The target is the N-terminal domain of the protein-disulfide reductase DsbD from Aquamicrobium sp.

Target sequence: MDRRAFLMFPAALLFAAAARAQPARLLPAEEAFRLSVRREAGGVLVFRWDIAQGHYLYRERFEARDAGTGAPLALDTGPGFMEEADANFGPSEVYYGEAVARLTPGEAARVNLVSQGCRKNEICYPPVSVTVDTRSLAIDEAGGGLDLDAAPEPR

The site centred on target residues N121 to P126, which run through a strand and its flanking loops, with L26, A87 and N88 nearby. The binder was a 126-residue nanobody, numbered sequentially rather than by an antibody scheme.

Starting binder: QVQLVESGGGLVQAGGSLRLSCAASGRTSSINTVGWFRQAPGKEREIVGAIRWNGAKTYYADSVRGRVTISRDYAQNTVYLQMNSLKPEDTAVYYCAASRYGILNLKNVERLFDYWGQGTQVTVSS

This is the structural model for those sequences.
């Protein structure tokens, strides 16, 4: 009667080396809400924000304008999540994880794009403004987010 | 650029009251939150409380809850710290500070404050 029990114990020392629990560092806005842009068929620009865990963007705070004329441009967005107890603006539609906005640029050579978000229950960022070249898709920060890691200058 | 000037510090007897003022000038449209901090001798600086610039929310540290009130005078761009039932433990240098961020709680927020006043001494005698 040959019954070989293979007791292959994985190394019992797979301690997940739990790094010491530390408060998550407060990300700069451009890292918390990482913007990219691509072109779809028909010349539509698709803006995508990768949203860090614990952060969200306001659907109603997206704004786009023709940078040359200042004329408002429509952004097409999908439904988000209702944040009923948002401490900043009250009940608000928000995006977690990802936000997508589509824009037909028409004659605009450059688009000013504004977004705003928060780290849930901790802080709300100032609005972030960027300028996007509609042909090259280059993103230029025109007065963008605050550097949250910069120490105040001592007096 | 934002400048902040505290006033109203001084000597007060225990059980008394004192109101501090923080006058803001410069690019005050960039302010979203004003905070009051204090530093007692030999201690780390601590937040006392904060007010959203639009006045919608105020926040208080547990150590002072029920004894302080923060308010804003919109016409004067001035924030007040009203302190009542003062104790010797409230003796400290008090600072106002301003932040471009909307503060939603008081945890670990000091580094979000970019502009600071010079401080005003409060001394509470027994």
């Amino acid at each position: 009667m040959d019954r070989r029990a293979f007791l292959m114990f994985p190394a019992a020392l797979l301690f997940a080396a739990a790094a010491r629990a530390q408060p998550a560092r407060l990300l700069p806005a451009e890292e918390a809400f990482r913007l990219s842009v691509r072109r779809e068929a028909g010349g539509v620009l698709v803006f995508r924000w990768d949203i860090a865990q614990g952060h969200y963007l306001y659907r109603e705070r997206f704004e786009a304008r023709d940078a040359g004329t200042g004329a408002p441009l429509a952004l097409d967005t999908g439904p988000g999540f209702m944040e009923e107890a948002d401490a900043n603006f009250g009940p608000s539609e928000v995006y977690y994880g990802e936000a997508v906005a589509r824009l037909t640029p028409g004659e605009a050579a450059r688009v000013n794009l504004v977004s705003q978000g928060c780290r849930k229950n901790e802080i709300c960022y100032p609005p972030v403004s960027v300028t996007v070249d509609t042909r090259s898709l280059a993103i230029d920060e025109a007065g963008g987010g605050l550097d949250l890691d910069a120490a105040p200058e001592p007096r | 650029q934002v400048q902040l000037v505290e006033s109203g510090g001084g000597l007060v007897q225990a059980g008394g009251s004192l109101r501090l003022s923080c006058a803001a000038s410069g690019r005050t449209s960039s302010i979203n939150t004003v905070g009051w901090f204090r530093q007692a001798p030999g201690k780390e600086r601590e937040i006392v409380g904060a007010i959203r610039w639009n006045g919608a929310k105020t926040y208080y540290a547990d150590s002072v809850r029920g004894r302080v009130t923060i308010s804003r005078d919109y016409a004067q761009n001035t924030v007040y710290l009203q302190m009542n039932s003062l104790k010797p433990e409230d003796t400290a240098v008090y600072y106002c500070a301003a932040s471009r961020y909307g503060i939603l709680n008081l945890k670990n927020v000091e580094r979000l404050f970019d502009y600071w006043g010079q401080g005003t001494q409060v001394t509470v005698s027994s």

All structures and binding effects here came from computation, not experiment. Each step was compared with the template, meaning the best design up to that point.

## Step 1: R52Y/N105S

Binder R52, in CDR2, hydrogen-bonded to target N88, and N105, in CDR3, to the backbone of target N121. The R52Y/N105S variant was predicted to reduce affinity. Y52 lay against target A87 and N88, while S105 only grazed E122. Losing the hydrogen bonds probably cost more than the ring returned, though neither replacement could be blamed alone.

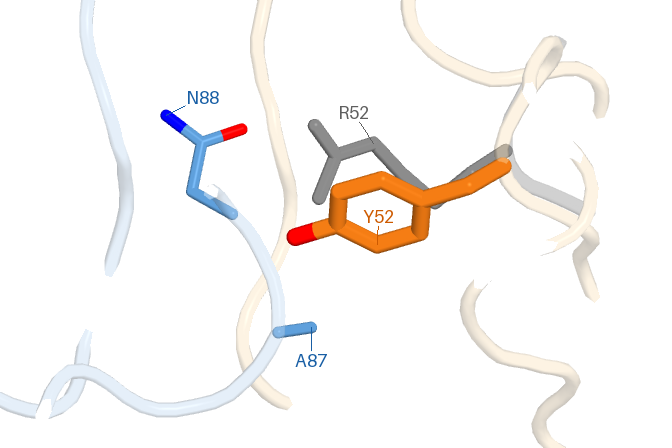
R52Y beside target A87 and N88, with the old side chain gray, the new one orange and target residues blue. In every panel, a dashed line is a polar contact in that particular model; the text follows the consensus of the predictions, so the two can differ.

## Step 2: G102F

G102, in CDR3, made a backbone-to-backbone hydrogen bond with target C124. With G102F, predicted binding went up. Phenylalanine kept that bond and rested against target C124 and Y125, plausibly covering surface that glycine had left open. The pose also shifted, and binder K57 gained a hydrogen bond to the target A87 backbone. This became the template.

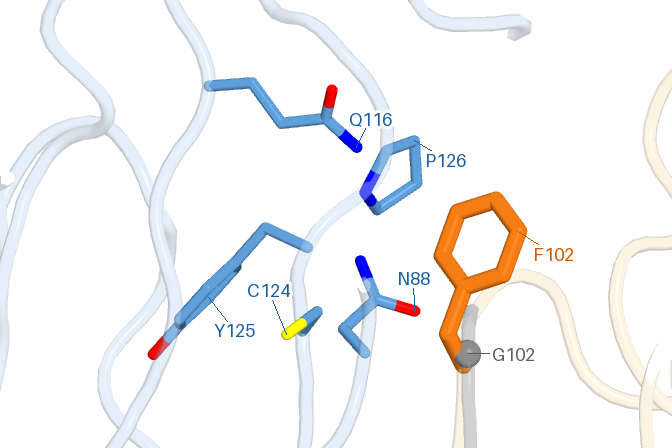
G102F with target N88, Q116, C124, Y125 and P126.

## Step 3: F102Q/L104K

Binder F102 sat on target C124 and Y125. Its CDR3 neighbour L104 nestled among target A87, N88 and N121 to C124, pairing backbones with E122. With F102Q/L104K introduced, computed affinity fell sharply. No reliable pose emerged. Burying a charge in place of leucine was a plausible cause, but two hydrophobic side chains had gone at once.

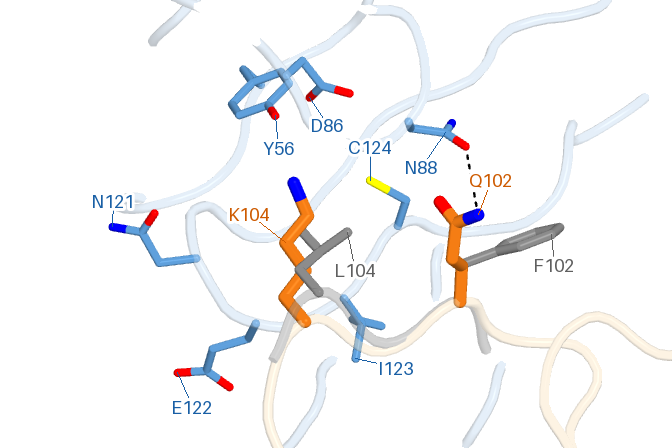
F102Q/L104K with target Y56, D86, N88 and N121 to C124.

## Step 4: L104Y/N105D

This pair replaced the enclosed leucine and the asparagine bonded to the target N121 backbone. The modelled hold on the target became much looser, and the binder could not be placed with confidence. Tyrosine may have been too bulky, while aspartate cannot donate a side-chain hydrogen bond and would bring negative charge near target E122. Either could have contributed.

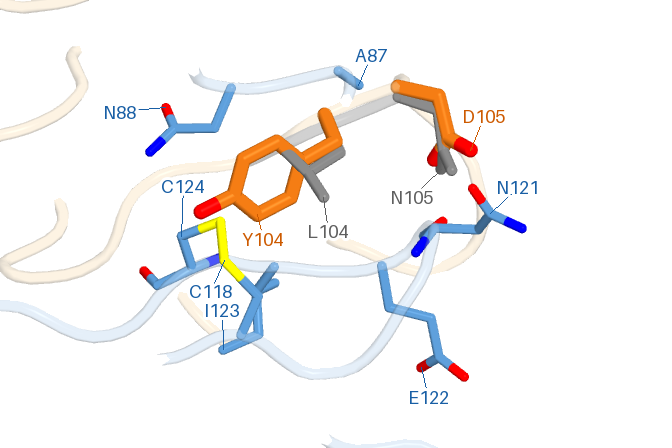
L104Y/N105D laid onto the earlier design's pose, with target A87, N88, C118 and N121 to C124.

## Step 5: R100L/N105Q

R100, in CDR3, only brushed target P126, whereas N105 held the target N121 backbone. In the prediction, R100L/N105Q appeared to impair binding severely. L100 remained marginal, and Q105 skimmed target N121 and E122 without the hydrogen bond. Glutamine's extra methylene may have misplaced the amide, although R100 could also have mattered for loop shape.

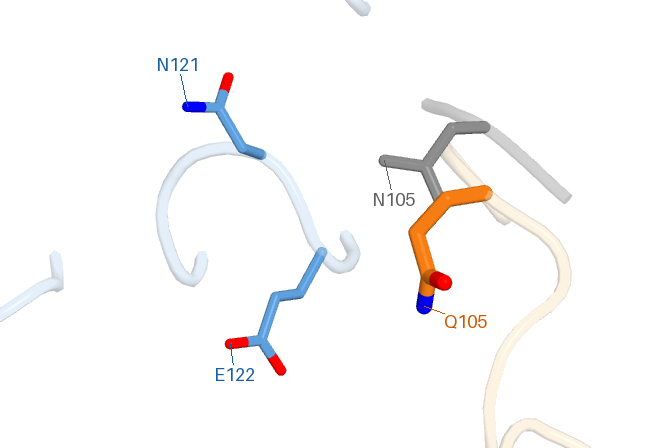
N105Q beside target N121 and E122.

## Step 6: Y101F/R111E

In CDR3, Y101 lay against target L26, I123, Y125 and P126, and R111 sat near the like-charged target R119. The Y101F/R111E variant lowered predicted affinity. F101 kept the same partners, while E111 made only glancing contact with target A24 and L26. Removing the apparent repulsion brought no net gain, and the contacts did not reveal which replacement hurt.

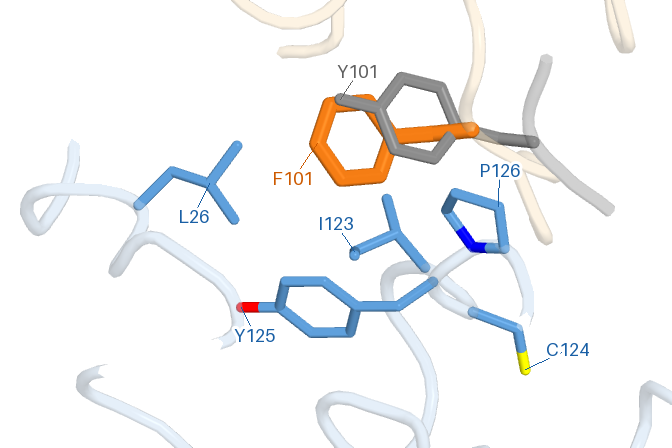
Y101F with target L26 and I123 to P126.

## Step 7: L104H

Here L104, wedged between target A87/N88 and the N121 to C124 stretch, was replaced alone. Predicted binding went down steeply, and no dependable pose was found. This isolated position 104. Together with the lysine and tyrosine variants, it suggested that the niche suited a compact aliphatic group better than a polar ring or a charge.

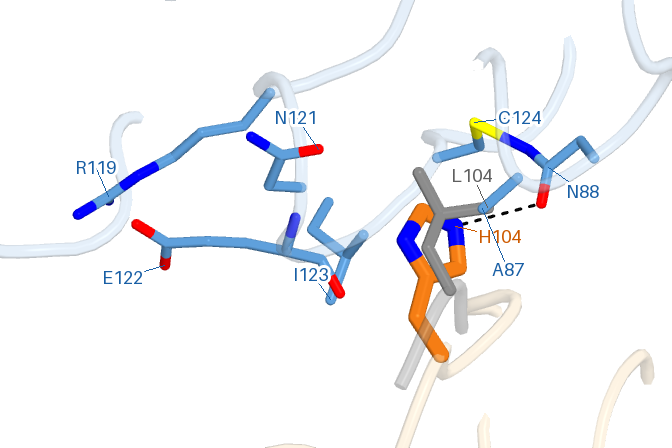
L104H with target A87, N88, R119 and N121 to C124.

## Step 8: K57R

K57, in CDR2, hydrogen-bonded to the target A87 backbone. With K57R introduced, computed affinity held about steady. Arginine made the same bond, so either long, basic side chain seemed able to do the job. The template kept lysine.

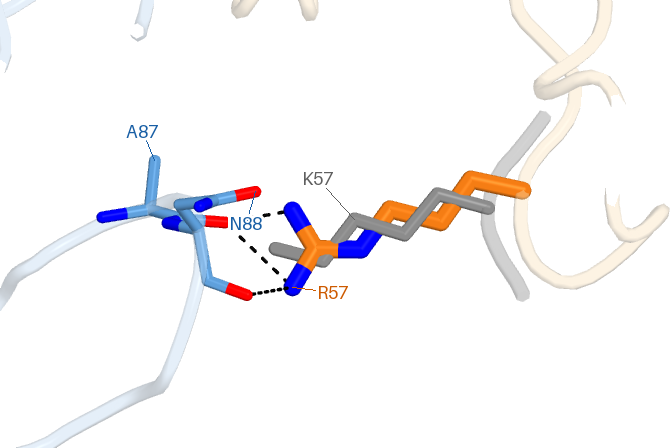
K57R beside target A87 and N88.

## Step 9: F102L

F102 had its ring against target C124 and Y125 and its backbone bonded to C124. F102L left the modelled grip far looser, with no trustworthy pose. Hydrophobicity alone was apparently not enough. Branched leucine may have fitted worse than a flat ring, but the contacts did not explain why it fared so badly where glycine had been tolerated.

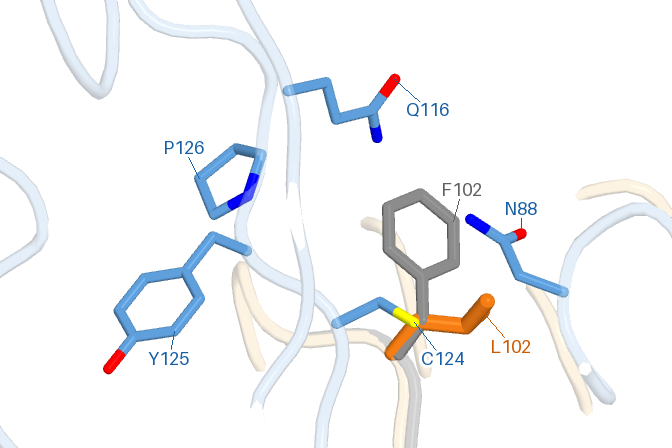
F102L with target N88, Q116, C124, Y125 and P126.

## Step 10: R52Q

Binder R52 still hydrogen-bonded to target N88. R52Q appeared to have little effect on predicted binding. The pose shifted and Q52 hardly reached N88, suggesting that this hydrogen bond was dispensable. The template stayed as it was.

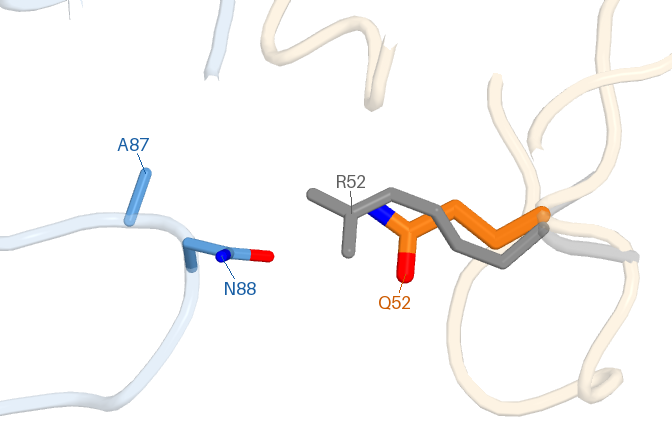
R52Q beside target A87 and N88.

## Step 11: R52T/R111W

These replacements removed the binder arginine bonded to target N88 and the one near target R119. The R52T/R111W variant strongly reduced predicted affinity. In a shifted pose, T52 had no consistent partner, and W111 leaned on target P23 and L26. Since step 10 had tolerated losing the N88 bond, suspicion fell on tryptophan, though threonine was never tested alone.

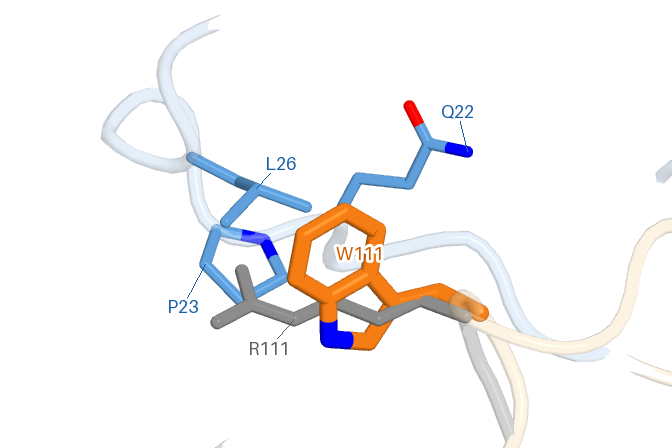
R111W with target Q22, P23 and L26, the old binder laid onto the new pose.

## Step 12: R52Y/K57R

Binder R52 and K57 hydrogen-bonded to target N88 and the A87 backbone, respectively. With both replaced, predicted binding went up, and the pair entered the template. Y52 only grazed target N88, R57 lightly touched A87 and N88, and binder F102 lost its contact with target Y125, so the contacts did not explain the gain. K57R alone had been neutral, which pointed to tyrosine or to the combination.

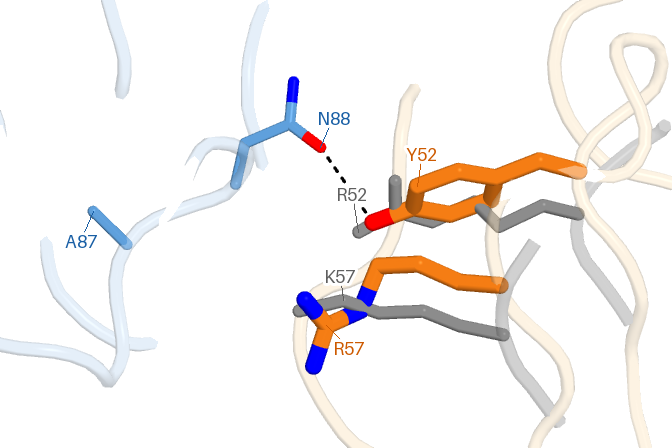
R52Y/K57R beside target A87 and N88.

## Step 13: A56S/L112F

Binder A56, in CDR2, had no consistent target contact, while L112, in CDR3, rested on target I123. With A56S/L112F introduced, computed affinity rose, and both were carried forward. S56 still had no regular partner, but F112 spanned target L26, E122 and I123. Fuller coverage of this largely hydrophobic patch was the likely reason, although an indirect contribution from serine could not be excluded.

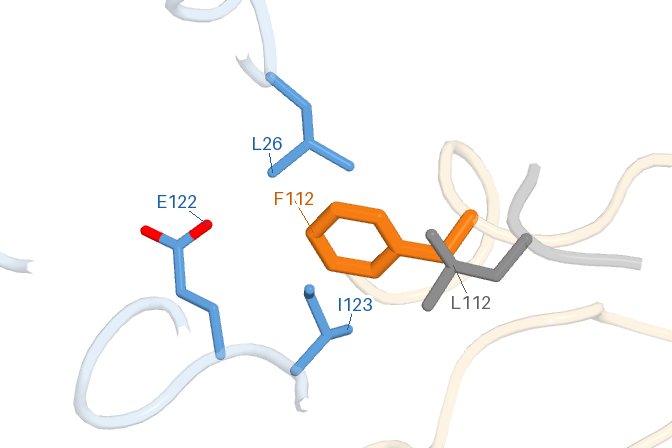
L112F with target L26, E122 and I123.

## Step 14: F113K

F113, in CDR3, made no lasting contact with the target. F113K loosened the predicted hold. Lysine found no stable partner either, but binder N105 lost its bond to the target N121 backbone, while F102 gained contact with target N88. F113 may have supported the loop's shape from within the binder.

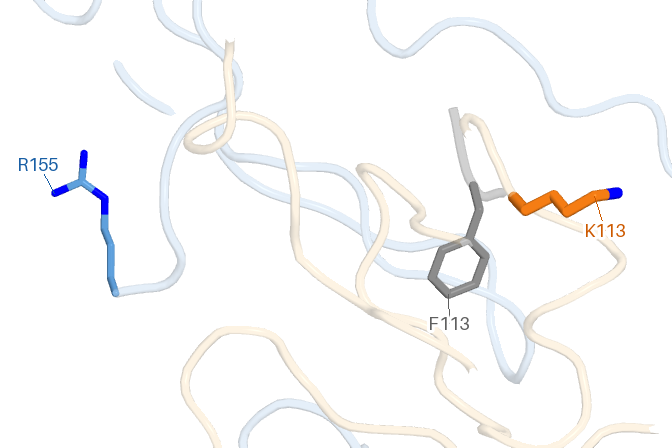
F113K shown with target R155.

## Step 15: R57K/F102Q

In this template, binder R57 lay against target A87 and bonded to its backbone, while F102 contacted target C124. R57K/F102Q appeared to impair modelled binding. K57 merely brushed A87. Q102 kept the backbone bond to C124 and added a hydrogen bond to target N88, which apparently did not offset losing the ring and the arginine contacts. Glutamine's compatibility with a bound pose here hinted that L104K had been the larger problem in step 3.

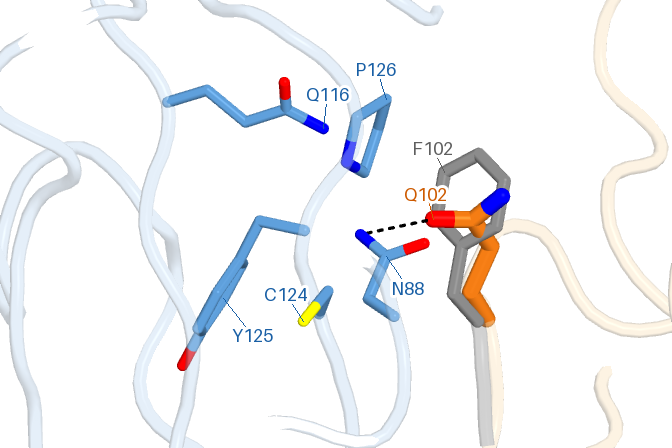
F102Q with target N88, Q116, C124, Y125 and P126.

## What the predictions favored

The best design was the step 13 template, R52Y/A56S/K57R/G102F/L112F relative to the start. It had a confidently modelled interface and far better predicted binding than the starting nanobody.

Final binder: QVQLVESGGGLVQAGGSLRLSCAASGRTSSINTVGWFRQAPGKEREIVGAIYWNGSRTYYADSVRGRVTISRDYAQNTVYLQMNSLKPEDTAVYYCAASRYFILNLKNVERFFDYWGQGTQVTVSS

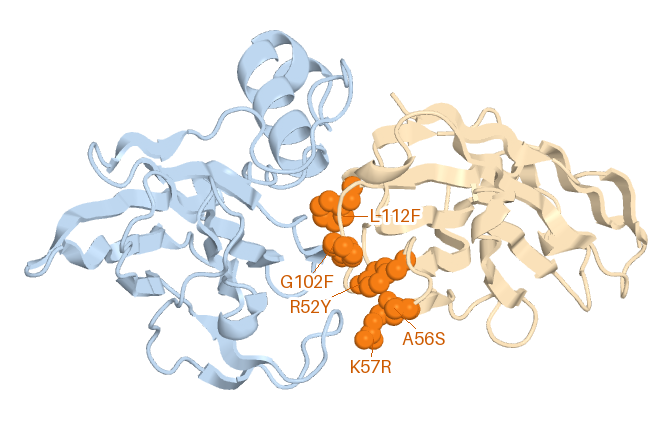
The whole final complex, with the target pale blue, the binder pale orange and side chains that differ from the start as orange spheres.

The predictions favored a CDR3 whose backbone at 102 and 104 paired with target C124 and E122, with leucine at 104 filling the niche beside target A87 and N88. Around that core they favored aromatics: F102 against target C124, Y101 across L26, I123, Y125 and P126, and F112 over L26, E122 and I123.

The favored polar contacts were binder N105 to the target N121 backbone, R57 to the A87 backbone, and R111, which finally formed a salt bridge with target E122. Position 52 did not need a hydrogen bond, and tyrosine there accompanied arginine at 57 in the best design.

The clearest things to avoid were histidine at 104, leucine at 102 and lysine at 113, each predicted to weaken binding on its own. Lysine or tyrosine at 104, and every replacement of N105 or R111, also fared worse, though these were only tested in pairs.